Designing a nanobody against L-2-amino-thiazoline-4-carboxylic acid hydrolase from Bacillota

Target sequence: MKYNLSAKSYQLIFLVLLKKYYKNNLPTRNFNEIKKKIKKYYREMVERTPGIGGNSLESNLVAGCFFFAMAKADEEMTPELMNDIIDQSIQSNLMQKAHEGQKKKGTLFSDKVQDQKVLESQKSKTSKYEMDWVFDYQKGKQEFYCTYTKCGLCILAKKEHMETYLPCLCRMDYQTYEMVGAKLIRNHTLAKGDSCCDFHVVRKK

Starting nanobody, numbered sequentially like the target: DVQLVESGGGLVQPGGSLRLSCAASESNLGDAIMAWYRQGPGEQRELVAVIFPDDITLYADSVKGRFTISRDNAKNMVYLLMSNLRPEDTAVYYCNRLFDGPWGQGTQVTVSS

Computed backbone of the complex, before any changes:
Amino acid sequence: MKYNLSAKSYQLIFLVLLKKYYKNNLPTRNFNEIKKKIKKYYREMVERTPGIGGNSLESNLVAGCFFFAMAKADEEMTPELMNDIIDQSIQSNLMQKAHEGQKKKGTLFSDKVQDQKVLESQKSKTSKYEMDWVFDYQKGKQEFYCTYTKCGLCILAKKEHMETYLPCLCRMDYQTYEMVGAKLIRNHTLAKGDSCCDFHVVRKK
Amino acid sequence: DVQLVESGGGLVQPGGSLRLSCAASESNLGDAIMAWYRQGPGEQRELVAVIFPDDITLYADSVKGRFTISRDNAKNMVYLLMSNLRPEDTAVYYCNRLFDGPWGQGTQVTVSS
């Protein structure tokens, strides 16, 4: 993938949030040194990761590269620490403001967005890209179902030897949907070795 | 629905300059990450410039050194100063919160001799 403005923007957003986290919770760690490593590892990882043709899920690979670069850069990183970083980042004013419009409108549940997801799910079945998702999408009224049988983040975690941290990214899905006014119900994940990820997403009242 | 209204586009010769403006009805753009996007003829919309709440700025490589994003929080305004314009900068320019979905009408910039 290209280290473009979108990738640089994700990097800066996460580094701003991460600097605040380290200052408040890990003040004895050398964040300036960790930050330099993150920036180097993230760029290298983005550039070596195969793209998926610029589809809407490519941003998940770009974001995944940041979290795995963070884990490589801080030798004392743990899944518990990563989960706490993610929790505080999601609850930040910056992240909440960024998603306020989608939450208010219920954008994910509109016919326009759901019809597009149906088309994307059909295209996913014939995707030639190694890193692409494969999924089934079922529309609903104030809800939808999305069943993934292939996940680009699972493949990335394996390529980067970051399987230990992949559950942190799967866990983040719950908070990501909460941020846009939805609830995720999920019993299975590819990350746990199940045959699929079974998303049921319901709009919160 | 908060709408962002872009203005300041027009026809300009290569090497020319324009300043685009983005106005919002809300008073809180100052705590948001704001961005300019553009969409050329037959192209996908692309991210051009980003400004963070602490006024850190980022640019696409194609415009770095030529474009400047800025804001005036007292006026609730975001700007894009475009200098040394090229024909490939011809596009409809859009202002939005970074990664937000709703788009305004945009403002047309045409760079032609």

All structures and binding changes here are computer predictions, not measurements.

Trial 1. The binder's CDR3 takes tyrosine in place of Asp100, which only grazes the target's Gln102. Is this variant predicted to bind worse than the starting design? No, they are comparable, and the start remains the incumbent. The ring rests against the target's Gly101, a contact that apparently adds little.

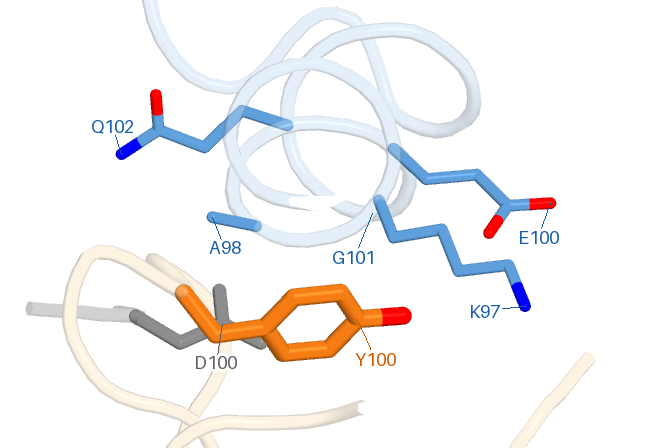
Tyrosine in place of Asp100 near the target's Gly101 and Gln102, with the old side chain gray, the new one orange and target residues blue. Dashes in these pictures mark polar contacts in a single prediction; the description keeps to bonds found in a majority of the models.

Trial 2. The binder takes threonine in place of Asn28 in CDR1 and tryptophan in place of Phe99 in CDR3. Asn28 brushes the target's Lys97, and Phe99 lies against its Tyr10. Does the modelled complex tighten or loosen? It tightens, and both changes are kept. Thr28 makes no lasting contact, while Trp99 reaches the target's Tyr10, Ile13, Met95 and His99 and forms a backbone hydrogen bond to Gln102. The larger ring plausibly fills the space between helices, though neither change is tested alone.

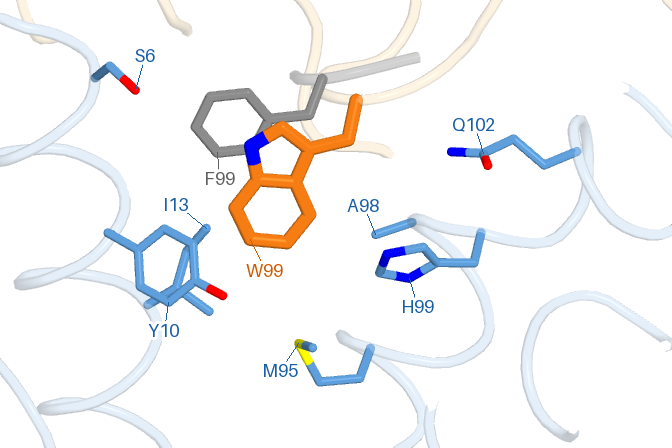
Tryptophan in place of Phe99, with the target's Tyr10, Ile13, Met95 and His99.

Trial 3. With tyrosine in place of Phe52, a CDR2 residue lying against the target's Leu12 and Ile13, would you expect a stronger or weaker binder? Weaker, in the prediction. Tyrosine keeps both contacts and hydrogen-bonds to the backbone of the target's Ser9. That bond may not repay the cost of taking a hydroxyl out of water beside a nonpolar patch.

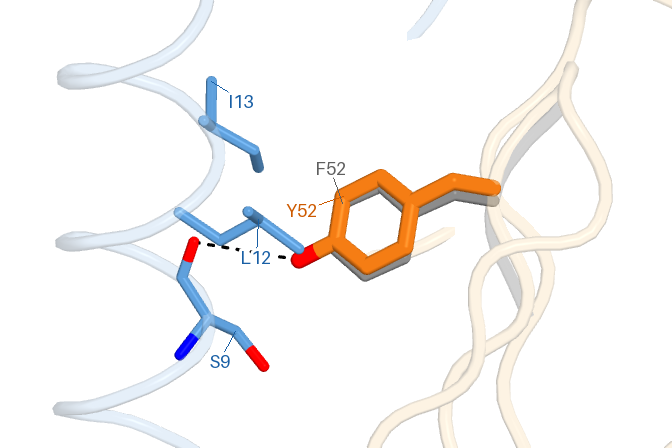
Tyrosine in place of Phe52, with the target's Ser9, Leu12 and Ile13.

Trial 4. The binder's Leu58, in CDR2, covers the target's Leu5, Lys8, Ser9 and Leu12. Does glutamine in place of Leu58 improve predicted binding? No, it makes it far worse. Glutamine touches the target's Leu12 and Val16 instead, and the binder's Ile33 loses the target's Ile13. A polar amide seems ill suited to this leucine-bearing helix face.

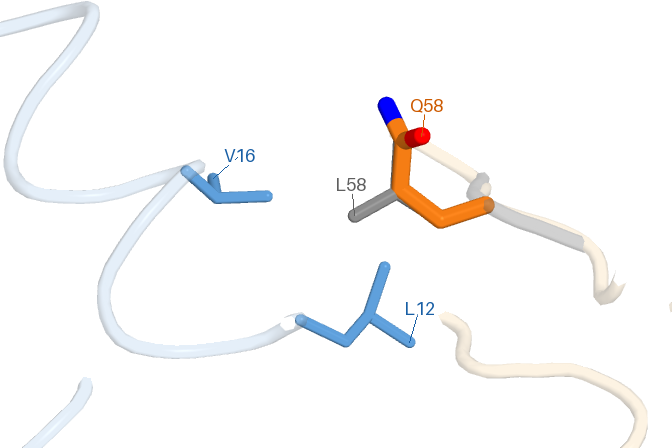
Glutamine in place of Leu58 near the target's Leu12 and Val16, with the old binder laid onto the new pose.

Trial 5. CDR3 takes leucine in place of Gly101, whose backbone hydrogen-bonds to the target's Thr107. Is predicted binding worse than the incumbent's? No, it is better, and the change is kept. Leucine nestles against the target's Gln102 and Thr107 and makes a backbone-to-backbone hydrogen bond with Gln102. It probably helps by burying surface that glycine, lacking a side chain, cannot reach.

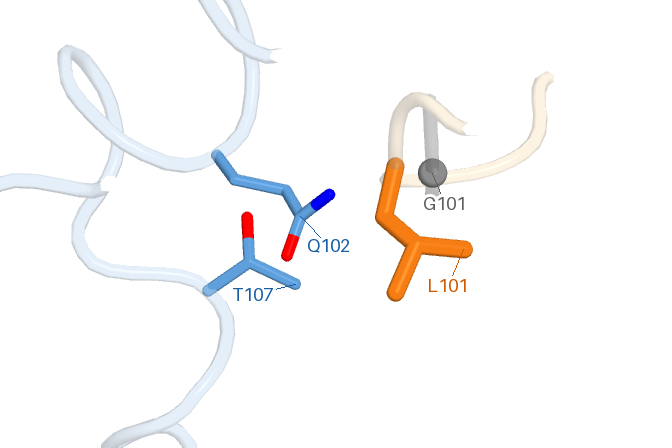
Leucine in place of Gly101, with the target's Gln102 and Thr107.

Trial 6. The binder takes glutamine in place of Val50 in CDR2 and serine in place of Pro102 in CDR3. These touch the target's Leu5 and Lys105, respectively. Does the modelled complex tighten or loosen? Neither, so the incumbent stays. Gln50 hydrogen-bonds to the target's Ser9, and Ser102 to its Thr107. The new bonds may merely offset the lost packing.

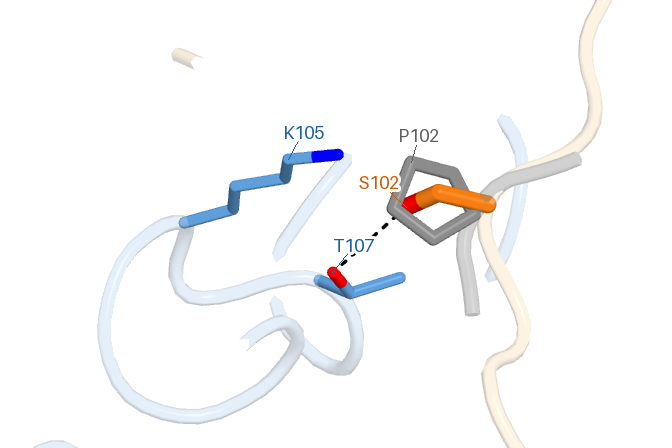
Serine in place of Pro102, with the target's Lys105 and Thr107.

Trial 7. The binder takes isoleucine in place of Asp31 in CDR1 and valine in place of Trp99. Asp31 forms a salt bridge with the target's Lys97, while Trp99 contacts its Tyr10, Ile13, Met95 and Gln102. Would you expect a stronger or weaker binder? Far weaker, in the prediction. The model cannot place this variant reliably, so its contacts are unknown. Losing the charge, the large ring or both could be responsible.

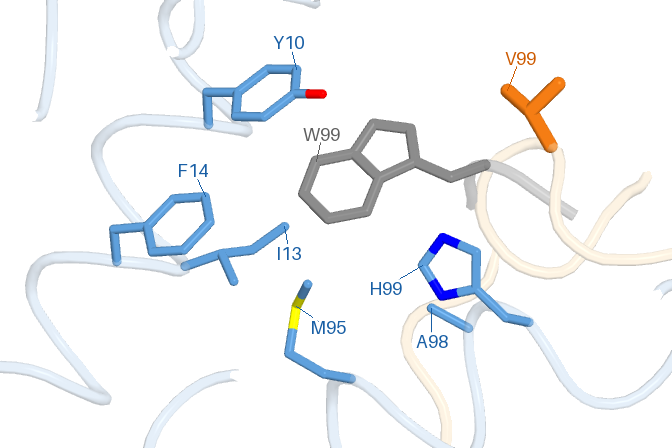
Valine in place of Trp99, laid onto the earlier design's pose near the target's Tyr10, Ile13 and Met95.

Trial 8. In CDR1, the binder's Ile33 lies against the target's Ile13 and Leu94. Does asparagine in place of Ile33 make a better binder in the model? No, a much worse one. Asparagine only skims those residues and the target's Ala98. This spot probably needs a hydrophobic side chain to span the two helices.

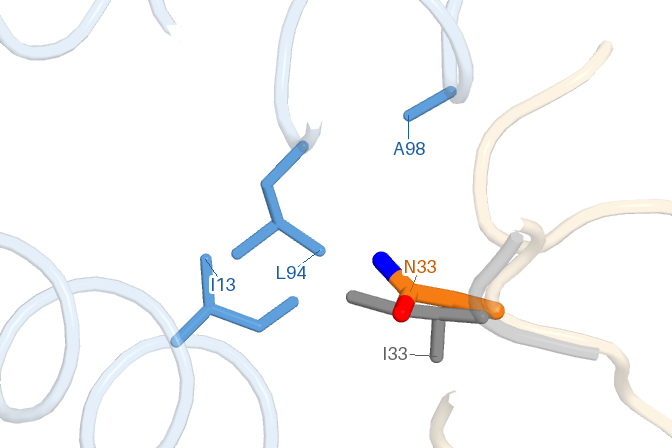
Asparagine in place of Ile33, with the target's Ile13, Leu94 and Ala98.

Trial 9. The binder takes threonine in place of Pro102, which rests on the target's Lys105. Is predicted binding worse than the incumbent's? No, they are comparable, and proline stays. Threonine makes only glancing contact with the target's Lys105 and Thr107, suggesting that proline's packing is dispensable.

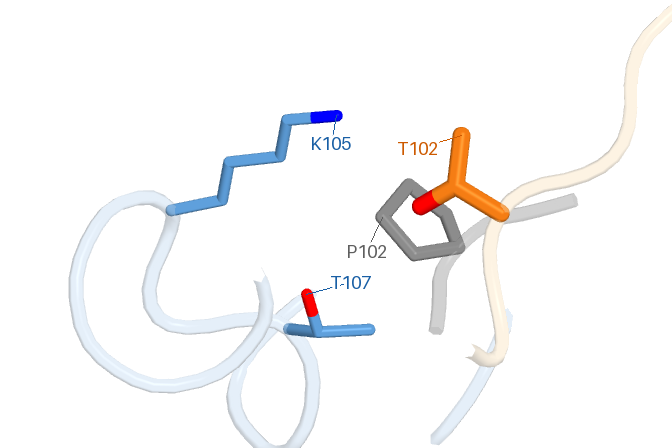
Threonine in place of Pro102, with the target's Lys105 and Thr107.

Trial 10. The binder's Tyr59, in CDR2, just brushes the target's Leu5. Does valine in place of Tyr59 tighten or loosen the modelled complex? It loosens it. Valine touches Leu5 just as lightly, so the direct contacts do not explain the loss. Tyrosine may instead support the binder's own structure.

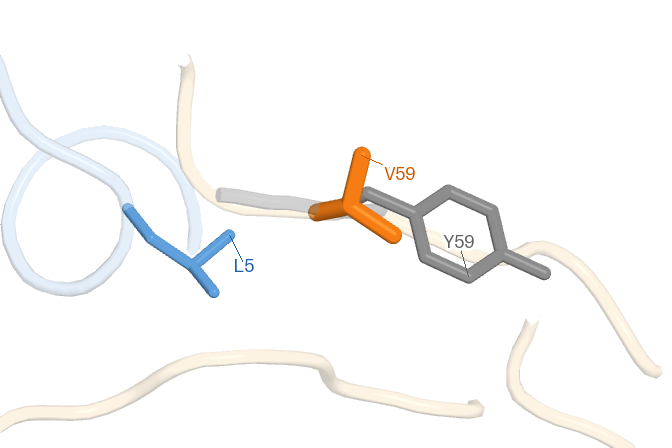
Valine in place of Tyr59, with the target's Leu5.

Trial 11. CDR3 takes asparagine in place of Arg97 and glutamine in place of Asp100. Arg97 grazes the target's Lys97 and Glu100. In the incumbent, Asp100 touches the target's Ala98, His99 and Gly101 and hydrogen-bonds to the backbone of Gly101 and Gln102. Would you expect a stronger or weaker binder? Far weaker, in the prediction. Neither new residue holds a steady contact, and the binder's Trp99 loses the target's Ile13 and Gln102. The loop may have shifted, but neither change can be blamed alone.

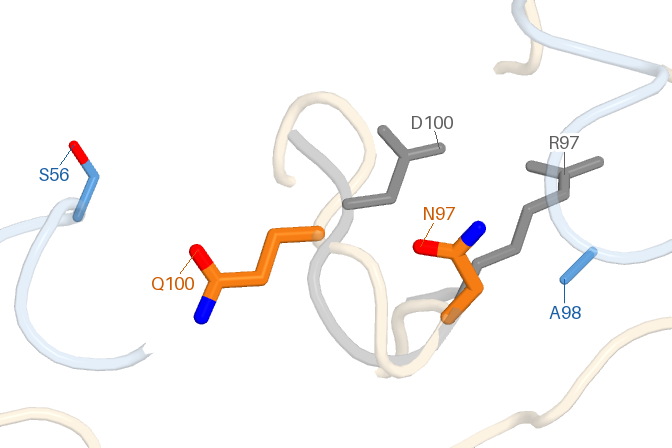
Asparagine in place of Arg97 and glutamine in place of Asp100 near the target's Ser56 and Ala98, with the old binder laid onto the new pose.

Trial 12. Does tyrosine in place of Asp31, the binder's salt-bridge partner for the target's Lys97, improve predicted binding? No, it worsens it. The neutral ring hardly meets the lysine, which suggests that negative charge matters here and may account for part of the loss in trial 7.

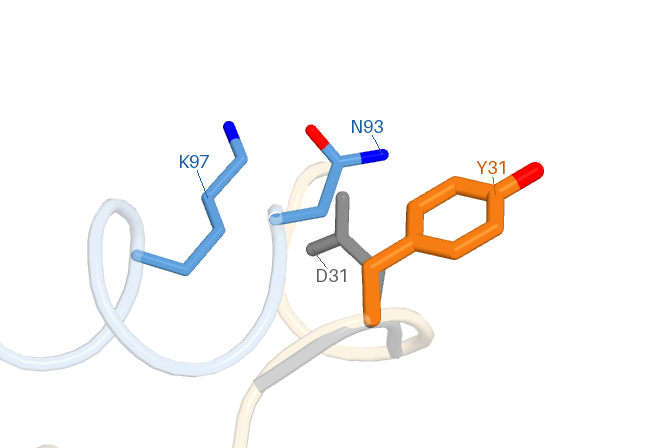
Tyrosine in place of Asp31, with the target's Asn93 and Lys97.

Trial 13. The binder takes leucine in place of Pro102, which still rests on the target's Lys105. Is predicted binding worse than the incumbent's? No, it is better, and the change is kept. Leucine settles against the target's Thr107, while the binder's Trp99 regains the target's His99 and hydrogen-bonds to its Tyr10. Those tryptophan contacts also appear in trial 6 without a gain, so leucine's nonpolar bulk, which serine and threonine lack, is the likelier reason.

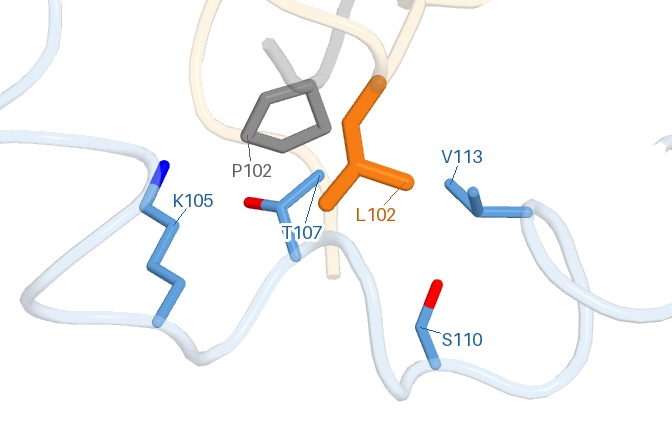
Leucine in place of Pro102, with the target's Lys105, Thr107, Ser110 and Val113.

Trial 14. The binder's Leu58 now covers the target's Leu5, Ser9 and Leu12. Does asparagine in place of Leu58 tighten or loosen the modelled complex? It loosens it. Asparagine retains only Leu5, and the binder's Ala60 loses contact with that same residue. As with glutamine, an amide seems a poor substitute for hydrophobic packing here.

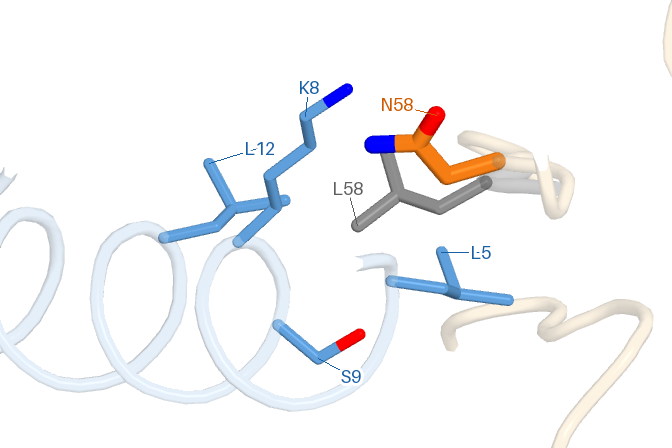
Asparagine in place of Leu58, with the target's Leu5, Ser9 and Leu12.

Trial 15. The incumbent takes tyrosine in place of Asp100, which again only grazes the target's Gln102. Would you expect a stronger or weaker binder? Neither, in the prediction, so aspartate stays. Tyrosine leans on the target's Gln102 and hydrogen-bonds to its Thr107, but as in trial 1, added contact brings no clear benefit.

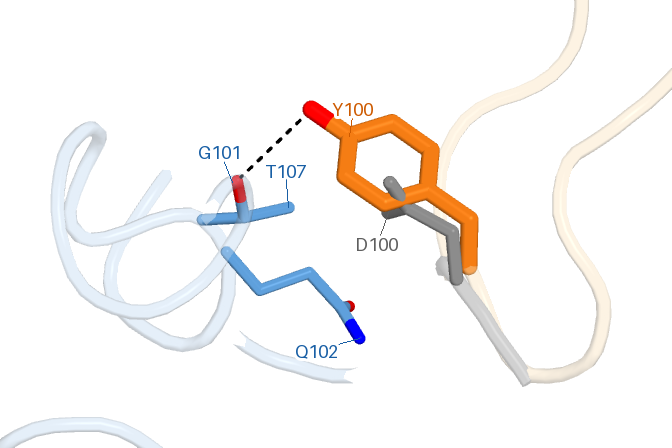
Tyrosine in place of Asp100, with the target's Gly101, Gln102 and Thr107.

The best design comes from trial 13 and carries Thr28, Trp99, Leu101 and Leu102. It is predicted to bind far better than the start, with moderate confidence in the interface.

Final sequence: DVQLVESGGGLVQPGGSLRLSCAASESTLGDAIMAWYRQGPGEQRELVAVIFPDDITLYADSVKGRFTISRDNAKNMVYLLMSNLRPEDTAVYYCNRLWDLLWGQGTQVTVSS

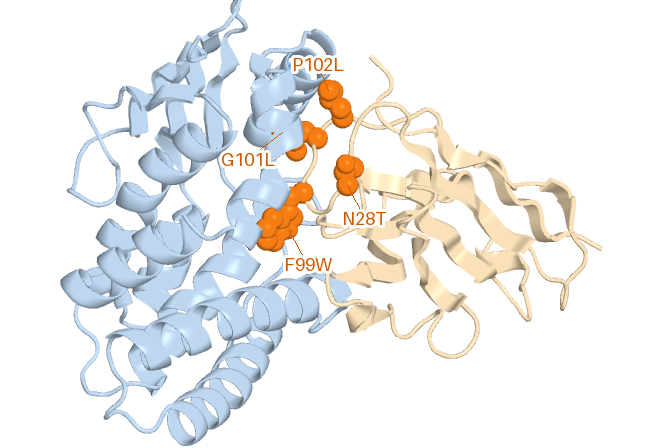
The final complex, with the target pale blue, the binder pale orange and side chains that differ from the start as orange spheres.

Against this target, the predictions favor hydrophobic coverage of its helices. The binder's Leu58 and Phe52 cover the face running from the target's Leu5 to Ile13, while Ile33 spans the target's Ile13 and Leu94. In CDR3, the large ring of Trp99 fits among the target's Tyr10, Ile13, Met95 and His99, though its benefit is never isolated. Leucines at binder positions 101 and 102 both meet the target's Thr107, with Leu101 also reaching Leu108 and Val113. The binder's Asp31 supplies a favored negative charge opposite the target's Lys97, and Asp61 makes an untested salt bridge with Lys8.

The predictions argue against amides at binder positions 33 and 58, a hydroxyl on the ring at 52, valine at 59, and replacing Arg97 and Asp100 together with amides. An extra hydrogen bond is not enough by itself to improve modelled binding.